# Side-chain changes at a nanobody interface with the AAR3 DCUN1 domain

Target, the DCUN1 domain of Arabidopsis thaliana AAR3 (defective in cullin neddylation protein): MDSSPVSARFDIFEIYRRFCAIRSGQQLCNKKPCDGEESQRFNLSKEAITQLLYLVENKFQARNSIFDELFKLMSRLDLMVDFTEFTCFYDFVFFMCRENGQKNITISRAITAWKLVLAGRFRLLNRWCDFIEKNQRHNISEDTWQQVLAFSRCVHENLEGYDSEGAWPVLIDDFVEHMY

Starting binder, a 126-residue nanobody: EVQLVESGGGVVQPGGSLRLSCAASGFTSGLSFDYWYRQAAGIERELIASINFQGKPRYVKSVKGRFTISRDNSENTMYLQMNSLRAEDTGLYYCAKLVVIYFDPDGDDLDVEFYWGQGTLVTVSS

Folding the sequences together gives this model.
């Protein structure tokens, strides 16, 4: 049984803060031309995210209670007021829901995660999750995960705001056709 | 059956006050987030206040300092005290609740559900 200060260092809130700090550094580099020092900082950022992933995979018991931990973490964050913090949390959920050694998350974990994080934010959430459960056969990639957030912000319950000529992933286009 | 029912809406003059109630029935014990949303005509429903499962409130900037969310767990009722009302506060007010339905501690299964109330109308006009 681990009740030491070491287990406090693996608290999900601390992992979240480190994740967001690393993510913020990556965004800074991507938004301006990188010189030699900025390129080195970007590489150090990538190394930092790799080290964080190692800690999560080997020292945090994410598989046993990740959704309970994420639900409780939501209470400690100010997601309602700060959309930038929400987008970081949204990315963090994908990061934490990955199984060891996997780049994508399983369909069942993605559905659970979407129901948790997009509740009250995506009017079509239940229809989306039903569609995915019945029709999707491949694990969910990070790109798809991010595009679902973008989609949820663009469309109303009647699909008003959907641009059929937009560059949406095929899965989202298929969902819209399913809705018709 | 799970239900959320808002009450307390009405017509009030600018600068006035109203207290909204949200009675919850059919819920079992469990962790939840409680919310107030509002919807003005022609605008998407917006989240304005929340209270987490530990009782900590949060507010958007447009209502902070004027509105107070609270909860009485013994009566399964949530409240929104609205003071210093303005014309732009006019709209249909909804309570909402994110509830854990099922949790499997031996697996990574979690089932959550999001419930909406039916809405209560608040009109701020002179």
């Amino acid at each position: 049984m681990d009740s030491s200060p070491v287990s406090a260092r693996f608290d999900i809130f601390e992992i979240y803060r480190r994740f967001c700090a690393i993510r913020s550094g990556q965004q800074l580099c991507n938004k301006k031309p990188c010189d030699g020092e900025e390129s080195q900082r970007f590489n150090l950022s990538k190394e930092a995210i790799t080290q964080l992933l190692y800690l999560v995979e080997n020292k945090f018991q994410a598989r046993n209670s990740i959704f309970d931990e994420l639900f409780k973490l939501m209470s400690r964050l100010d997601l309602m007021v700060d959309f930038t913090e929400f987008t970081c949390f949204y990315d963090f959920v994908f990061f934490m829901c990955r199984e060891n050694g996997q780049k994508n998350i399983t369909i069942s974990r993605a559905i659970t995660a979407w129901k948790l994080v997009l509740a009250g934010r995506f009017r079509l959430l239940n229809r989306w999750c039903d569609f995915i459960e019945k029709n999707q056969r491949h694990n969910i990639s990070e790109d798809t995960w991010q595009q679902v957030l973008a989609f949820s912000r663009c469309v109303h319950e009647n699909l008003e705001g959907y641009d059929s000529e937009g560059a949406w992933p095929v899965l989202i286009d298929d969902f819209v056709e399913h809705m018709y | 059956e799970v239900q959320l029912v808002e009450s307390g809406g009405g017509v009030v003059q600018p600068g006035g006050s109203l207290r909204l109630s949200c009675a919850a029935s059919g819920f079992t014990s469990g962790l939840s987030f409680d919310y107030w949303y509002r919807q003005a005509a022609g605008i998407e429903r917006e989240l304005i206040a929340s209270i987490n499962f530990q009782g900590k409130p949060r507010y958007v900037k447009s209502v902070k300092g004027r509105f107070t969310i609270s909860r009485d767990n013994s009566e399964n009722t949530m409240y929104l005290q609205m003071n210093s009302l303005r014309a732009e506060d006019t709209g249909l007010y909804y309570c909402a609740k994110l509830v854990v339905i099922y949790f499997d501690p031996d697996g990574d299964d979690l089932d959550v559900e999001f419930y909406w109330g039916q809405g209560t109308l608040v009109t701020v006009s002179s």

The site centred on target helical residues F67, F71, M74, S75 and L116, bordered by loops bearing D78, M80, A119 and G120. The binder's CDR1 and CDR2 lay against the stretch from F71 to D78, its CDR3 reached from F67 to G120, and its framework met M80, G120 and H156. Numbering is sequential along each chain and follows no antibody scheme.

All structures and outcomes came from computational prediction, and none was measured at the bench. Each variant carried mutations in the binder and was compared with its parent sequence, the best design up to that point.

## CDR3 at target F67 and D68

Carrying F103L, the binder was predicted to attach about as firmly as the parent sequence, which was retained. Leucine rested against target D68 as phenylalanine had, suggesting that this contact did not require an aromatic ring.

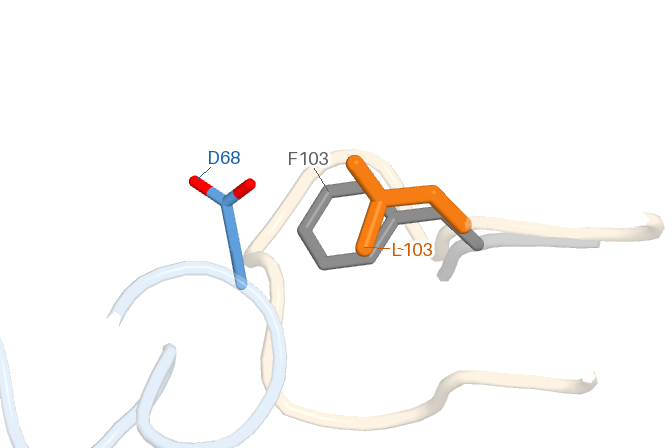
F103L beside target D68, with the old side chain in gray, the new one in orange and the target in blue. Throughout, dashed lines are the polar contacts of just the one model drawn; the text follows the consensus of the predictions, so the two can differ.

In the L110V variant, the binder's modelled hold was far weaker, and the mutation was dropped. Binder L110 had lain against target F67, whereas the variant could not be placed reliably on the target. The shorter, β-branched valine may have failed to reach that ring or may have altered the loop's shape.

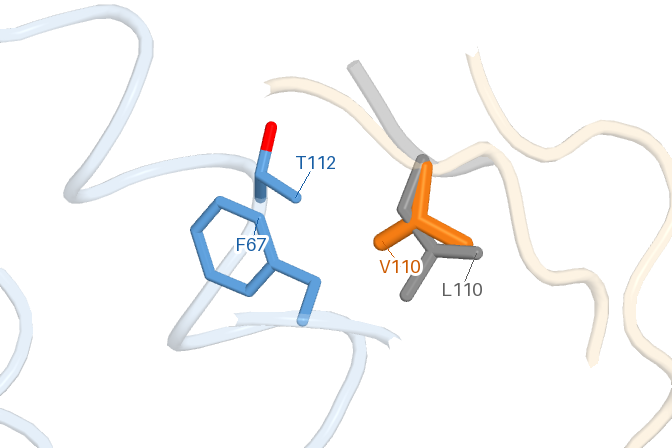
L110V with target F67 and T112.

## The target F71 helix and flanking charges

The predicted interaction of the F53K+R58K variant lost much of the parent sequence's strength, and the pair was rejected. Binder F53 had covered target F71, K72 and S75, while R58 had formed a salt bridge with target D78 and a hydrogen bond to the L77 backbone. No dependable binding geometry emerged. Replacing a ring with a positive charge beside target K72 was a plausible cost, but the two mutations were not separated.

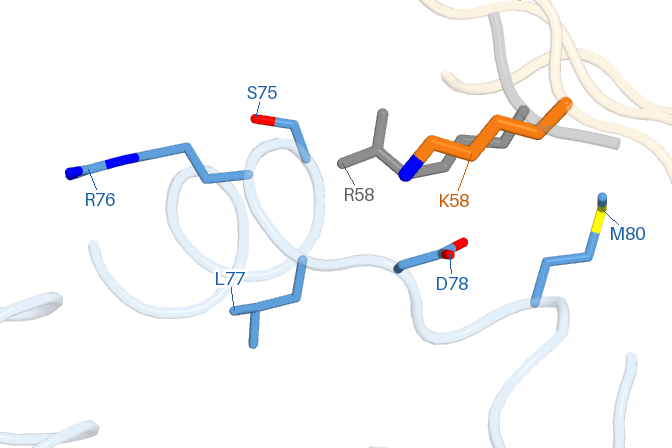
R58K near target L77, D78 and M80.

Computed affinity following F33I+R58L fell sharply, so the parent sequence stayed. Binder F33 had spanned target F71, M74 and S75, a surface that isoleucine might cover less fully, and leucine at 58 could not pair with the charge of target D78. The variant's placement was too uncertain to support either explanation over the other.

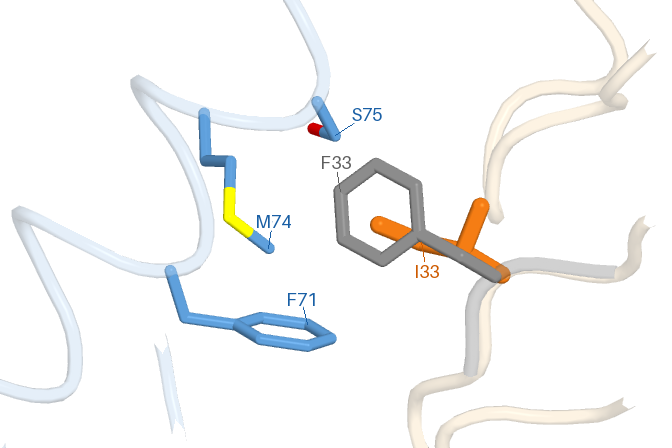
F33I with target F71, M74 and S75.

Carrying D108E+L110V, the binder was expected to attach far less firmly, and neither mutation was kept. Both original residues had touched target F67, and D108 had also formed a salt bridge with target R109. The new contacts could not be assigned with confidence. Because L110V alone had already caused a large loss, the effect of D108E remained unknown.

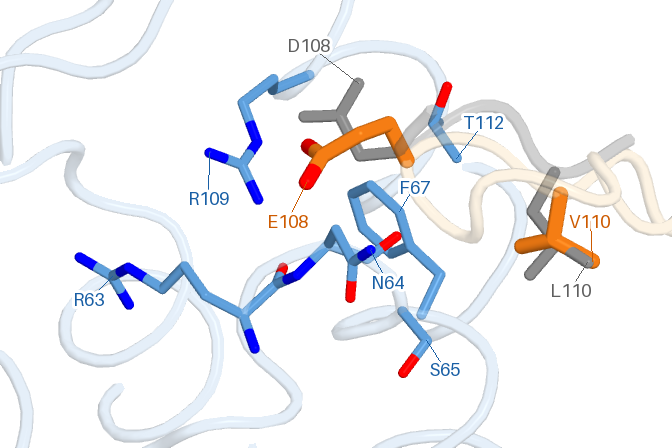
D108E+L110V near target S65, F67, R109 and T112.

In the L31F+R58N variant, the predicted hold was weaker, and the parent sequence was again retained. Phenylalanine at 31 preserved the contact with target F71. Asparagine at 58 lay against target M80 and V81, giving up arginine's bonds to L77 and D78. Binder K56 took over the salt bridge to D78, while binder E44 lost its hydrogen bond to target H156. This rearrangement may have been unfavorable overall, but neither mutation could be singled out.

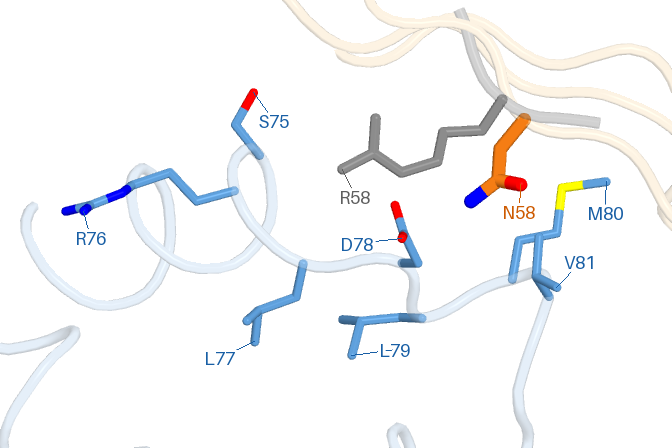
R58N with the target segment from S75 to V81.

The modelled interaction of the Q54D+V100L variant gained greatly in strength, and it became the parent sequence. Position 54 only grazed target S75 before and after, while position 100 stayed against target F71. Binder V112 now also reached F71, and binder D108 gained a hydrogen bond to the backbone of target I66. The longer leucine may have filled the space around F71 better, although a contribution from Q54D could not be excluded.

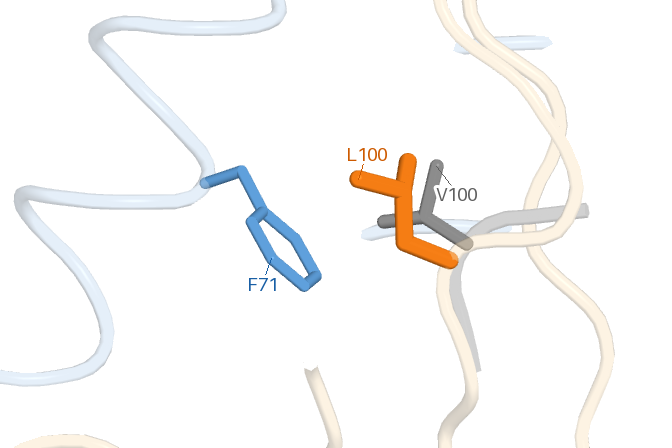
V100L beside target F71.

Predicted affinity following G30D+D108S increased over the new parent sequence, and both mutations were carried forward. Position 30 had no persistent target contact in either form. Serine at 108 gave up aspartate's contact with target S65, its hydrogen bonds to the I66 and F67 backbone, and its salt bridge with R109. Elsewhere, binder Y102 gained a hydrogen bond to target D68 and binder D111 a salt bridge with target K115, while some packing on target F71 and A119 disappeared. This exchange did not clearly explain the gain.

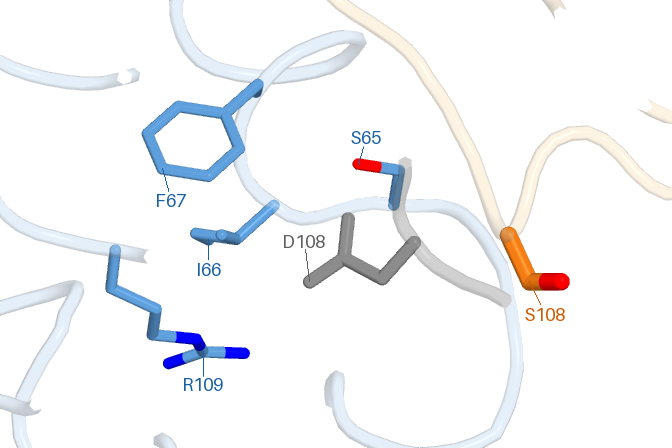
D108S with target S65, I66, F67 and R109.

## The target surface from T112 to G120

Carrying F53E+F114N, the binder was predicted to attach far less firmly, and the pair was discarded. Glutamate at 53 only brushed target F71 and K72 and no longer met S75. Asparagine at 114 kept the contact with target A119 but lost G120. Both mutations replaced a broad nonpolar face with a smaller polar group, so reduced packing at either site could have been responsible.

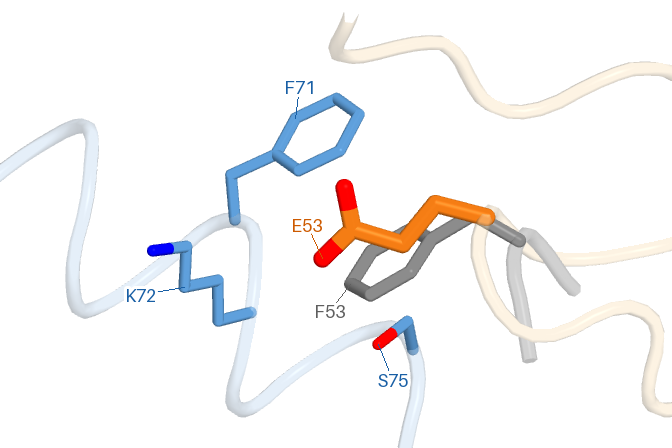
F53E with target F71, K72 and S75.

In the G107H+V112Q variant, the computed hold was much weaker, leaving the parent sequence in place. Binder G107 had skimmed target S65, and V112 had sat against target K115 and L116; the variant gave no trustworthy arrangement of the complex. Losing glycine may have restricted the loop, or glutamine's amide may have suited the surface at L116 poorly.

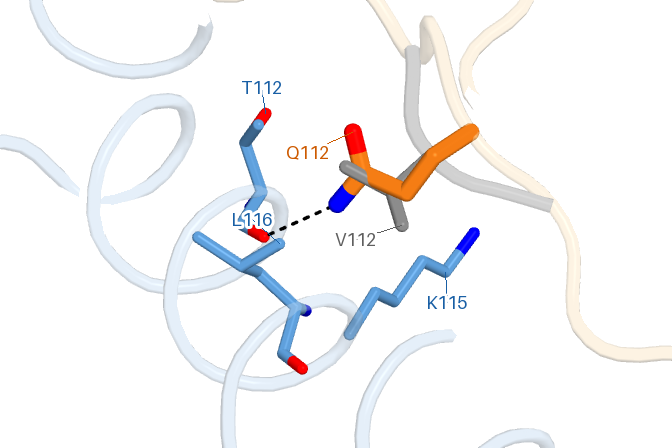
V112Q with target T112, K115 and L116.

The predicted interaction of the V112I variant gained slightly in strength, making it the parent sequence. Isoleucine kept the contacts with target K115 and L116 and also reached target T112. Binder L31 returned to target F71, and binder E113 formed a salt bridge with target K115. One extra carbon on a still nonpolar, β-branched side chain probably gave a somewhat closer fit.

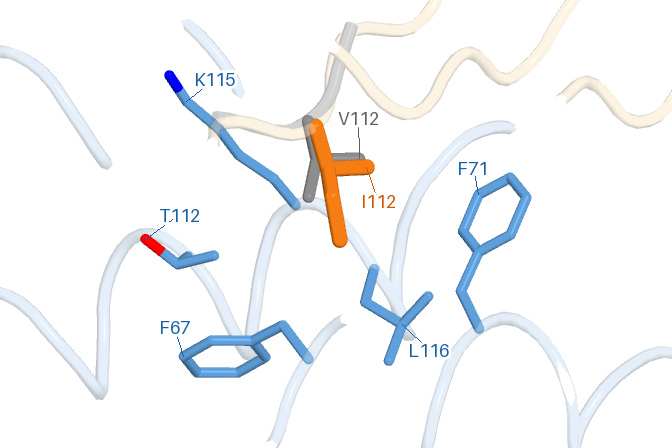
V112I among target F67, F71, T112, K115 and L116.

Modelled affinity following D54S+I112H decreased steeply, and neither mutation was adopted. Serine at 54 lost the marginal contact with target S75. Histidine at 112 touched target F67, F71, K115 and L116 and hydrogen-bonded to the backbone of target T112, but the contacts just gained by binder L31 and E113 were lost. Burying a polar ring among largely nonpolar neighbors may have been costly, although D54S could also have mattered.

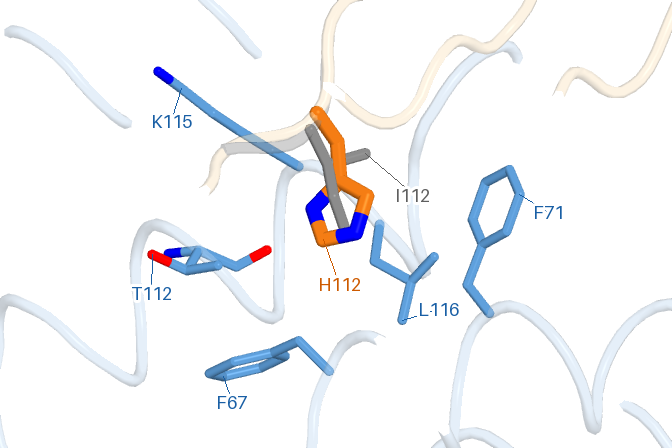
I112H among target F67, F71, T112, K115 and L116.

## CDR2 at the target D78 loop

Carrying R58K+V99E, the binder was expected to attach with about equal firmness, so the parent sequence was kept. Lysine at 58 exchanged arginine's salt bridge with target D78 for a hydrogen bond to the L77 backbone. Position 99 remained at the fringe of target F71. The salt bridge therefore appeared dispensable, unless V99E had offset its loss.

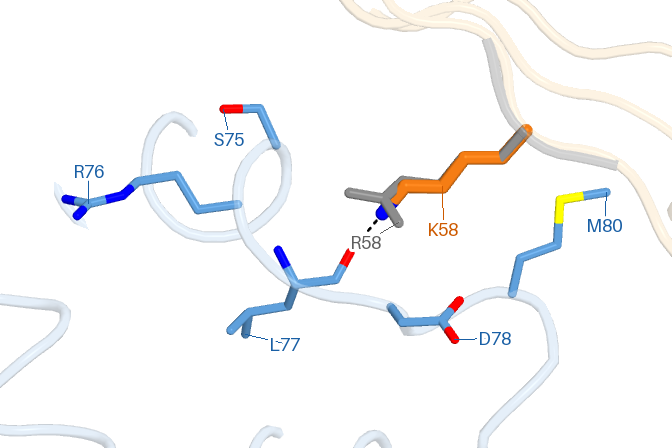
R58K with target S75, R76, L77, D78 and M80.

In the F53K+R58K variant, now made on the updated parent sequence, the predicted hold was weaker, and the pair was set aside. Lysine at 53 retained only target K72, losing F71 and S75, while lysine at 58 made just glancing contact with target L77, D78 and M80. Since R58K had been tolerated alongside V99E, removal of the F53 ring was the likelier cause.

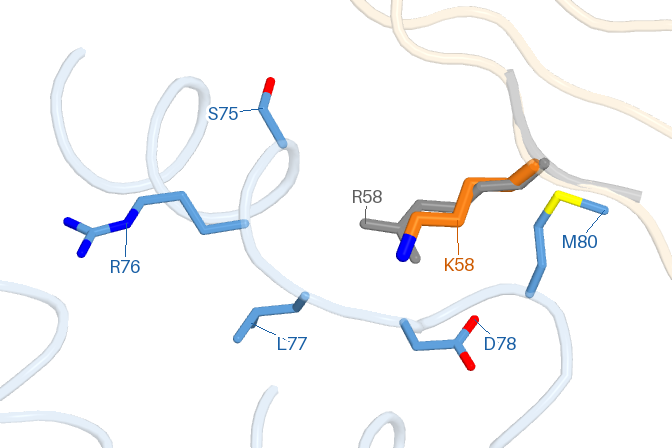
R58K beside the target loop residues L77, D78 and M80.

## CDR3 between target F67 and K115

The computed interaction of the L110S+I112W variant lost a great deal of strength, and the parent sequence stood. Binder L110 had covered target S65, F67 and D68, whereas serine hydrogen-bonded to target K115 instead. Tryptophan at 112 added target F67 and F71 to isoleucine's contacts, but the polar links from binder Y102 and D111 disappeared. Lost leucine packing would agree with the L110V result, and the bulky indole may also have displaced the loop.

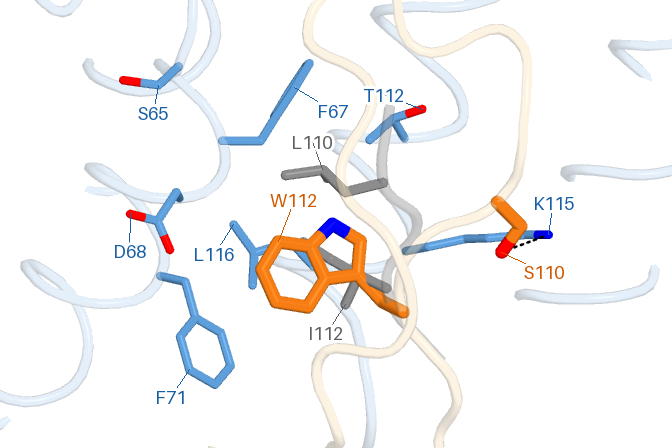
L110S+I112W with target S65, F67, D68, F71 and K115.

## The interface as a whole

The best design carried G30D+Q54D+V100L+D108S+V112I. Its interface was modelled with confidence, and it was predicted to bind far more strongly than the starting nanobody.

Its sequence was: EVQLVESGGGVVQPGGSLRLSCAASGFTSDLSFDYWYRQAAGIERELIASINFDGKPRYVKSVKGRFTISRDNSENTMYLQMNSLRAEDTGLYYCAKLVLIYFDPDGSDLDIEFYWGQGTLVTVSS

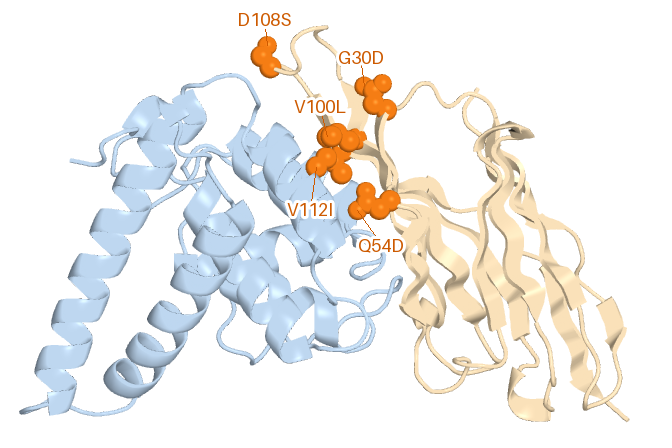
The final complex, with the target in pale blue, the binder in pale orange and the side chains that differ from the start as orange spheres.

The predictions favored nonpolar coverage of target F71, supplied by binder L31, F33, F53, L98 and L100. They also favored leucine at binder position 110 against target F67 and a compact aliphatic residue at 112 against target K115 and L116, with isoleucine slightly ahead of valine. Single mutations supported the preferences at 110 and 112. Those for leucine at 100 and aromatic rings at 33, 53 and 114 rested on paired mutations.

Around this core, the favored design placed binder Y102 at target D68, acidic D111 and E113 at target K115, and R58 at target D78. Some salt bridges seemed exchangeable, including those from binder positions 58 and 108. The predictions argued against shortening L110, putting a charge at 53, or placing polar or bulky groups at 112, even where a larger side chain touched more of the target.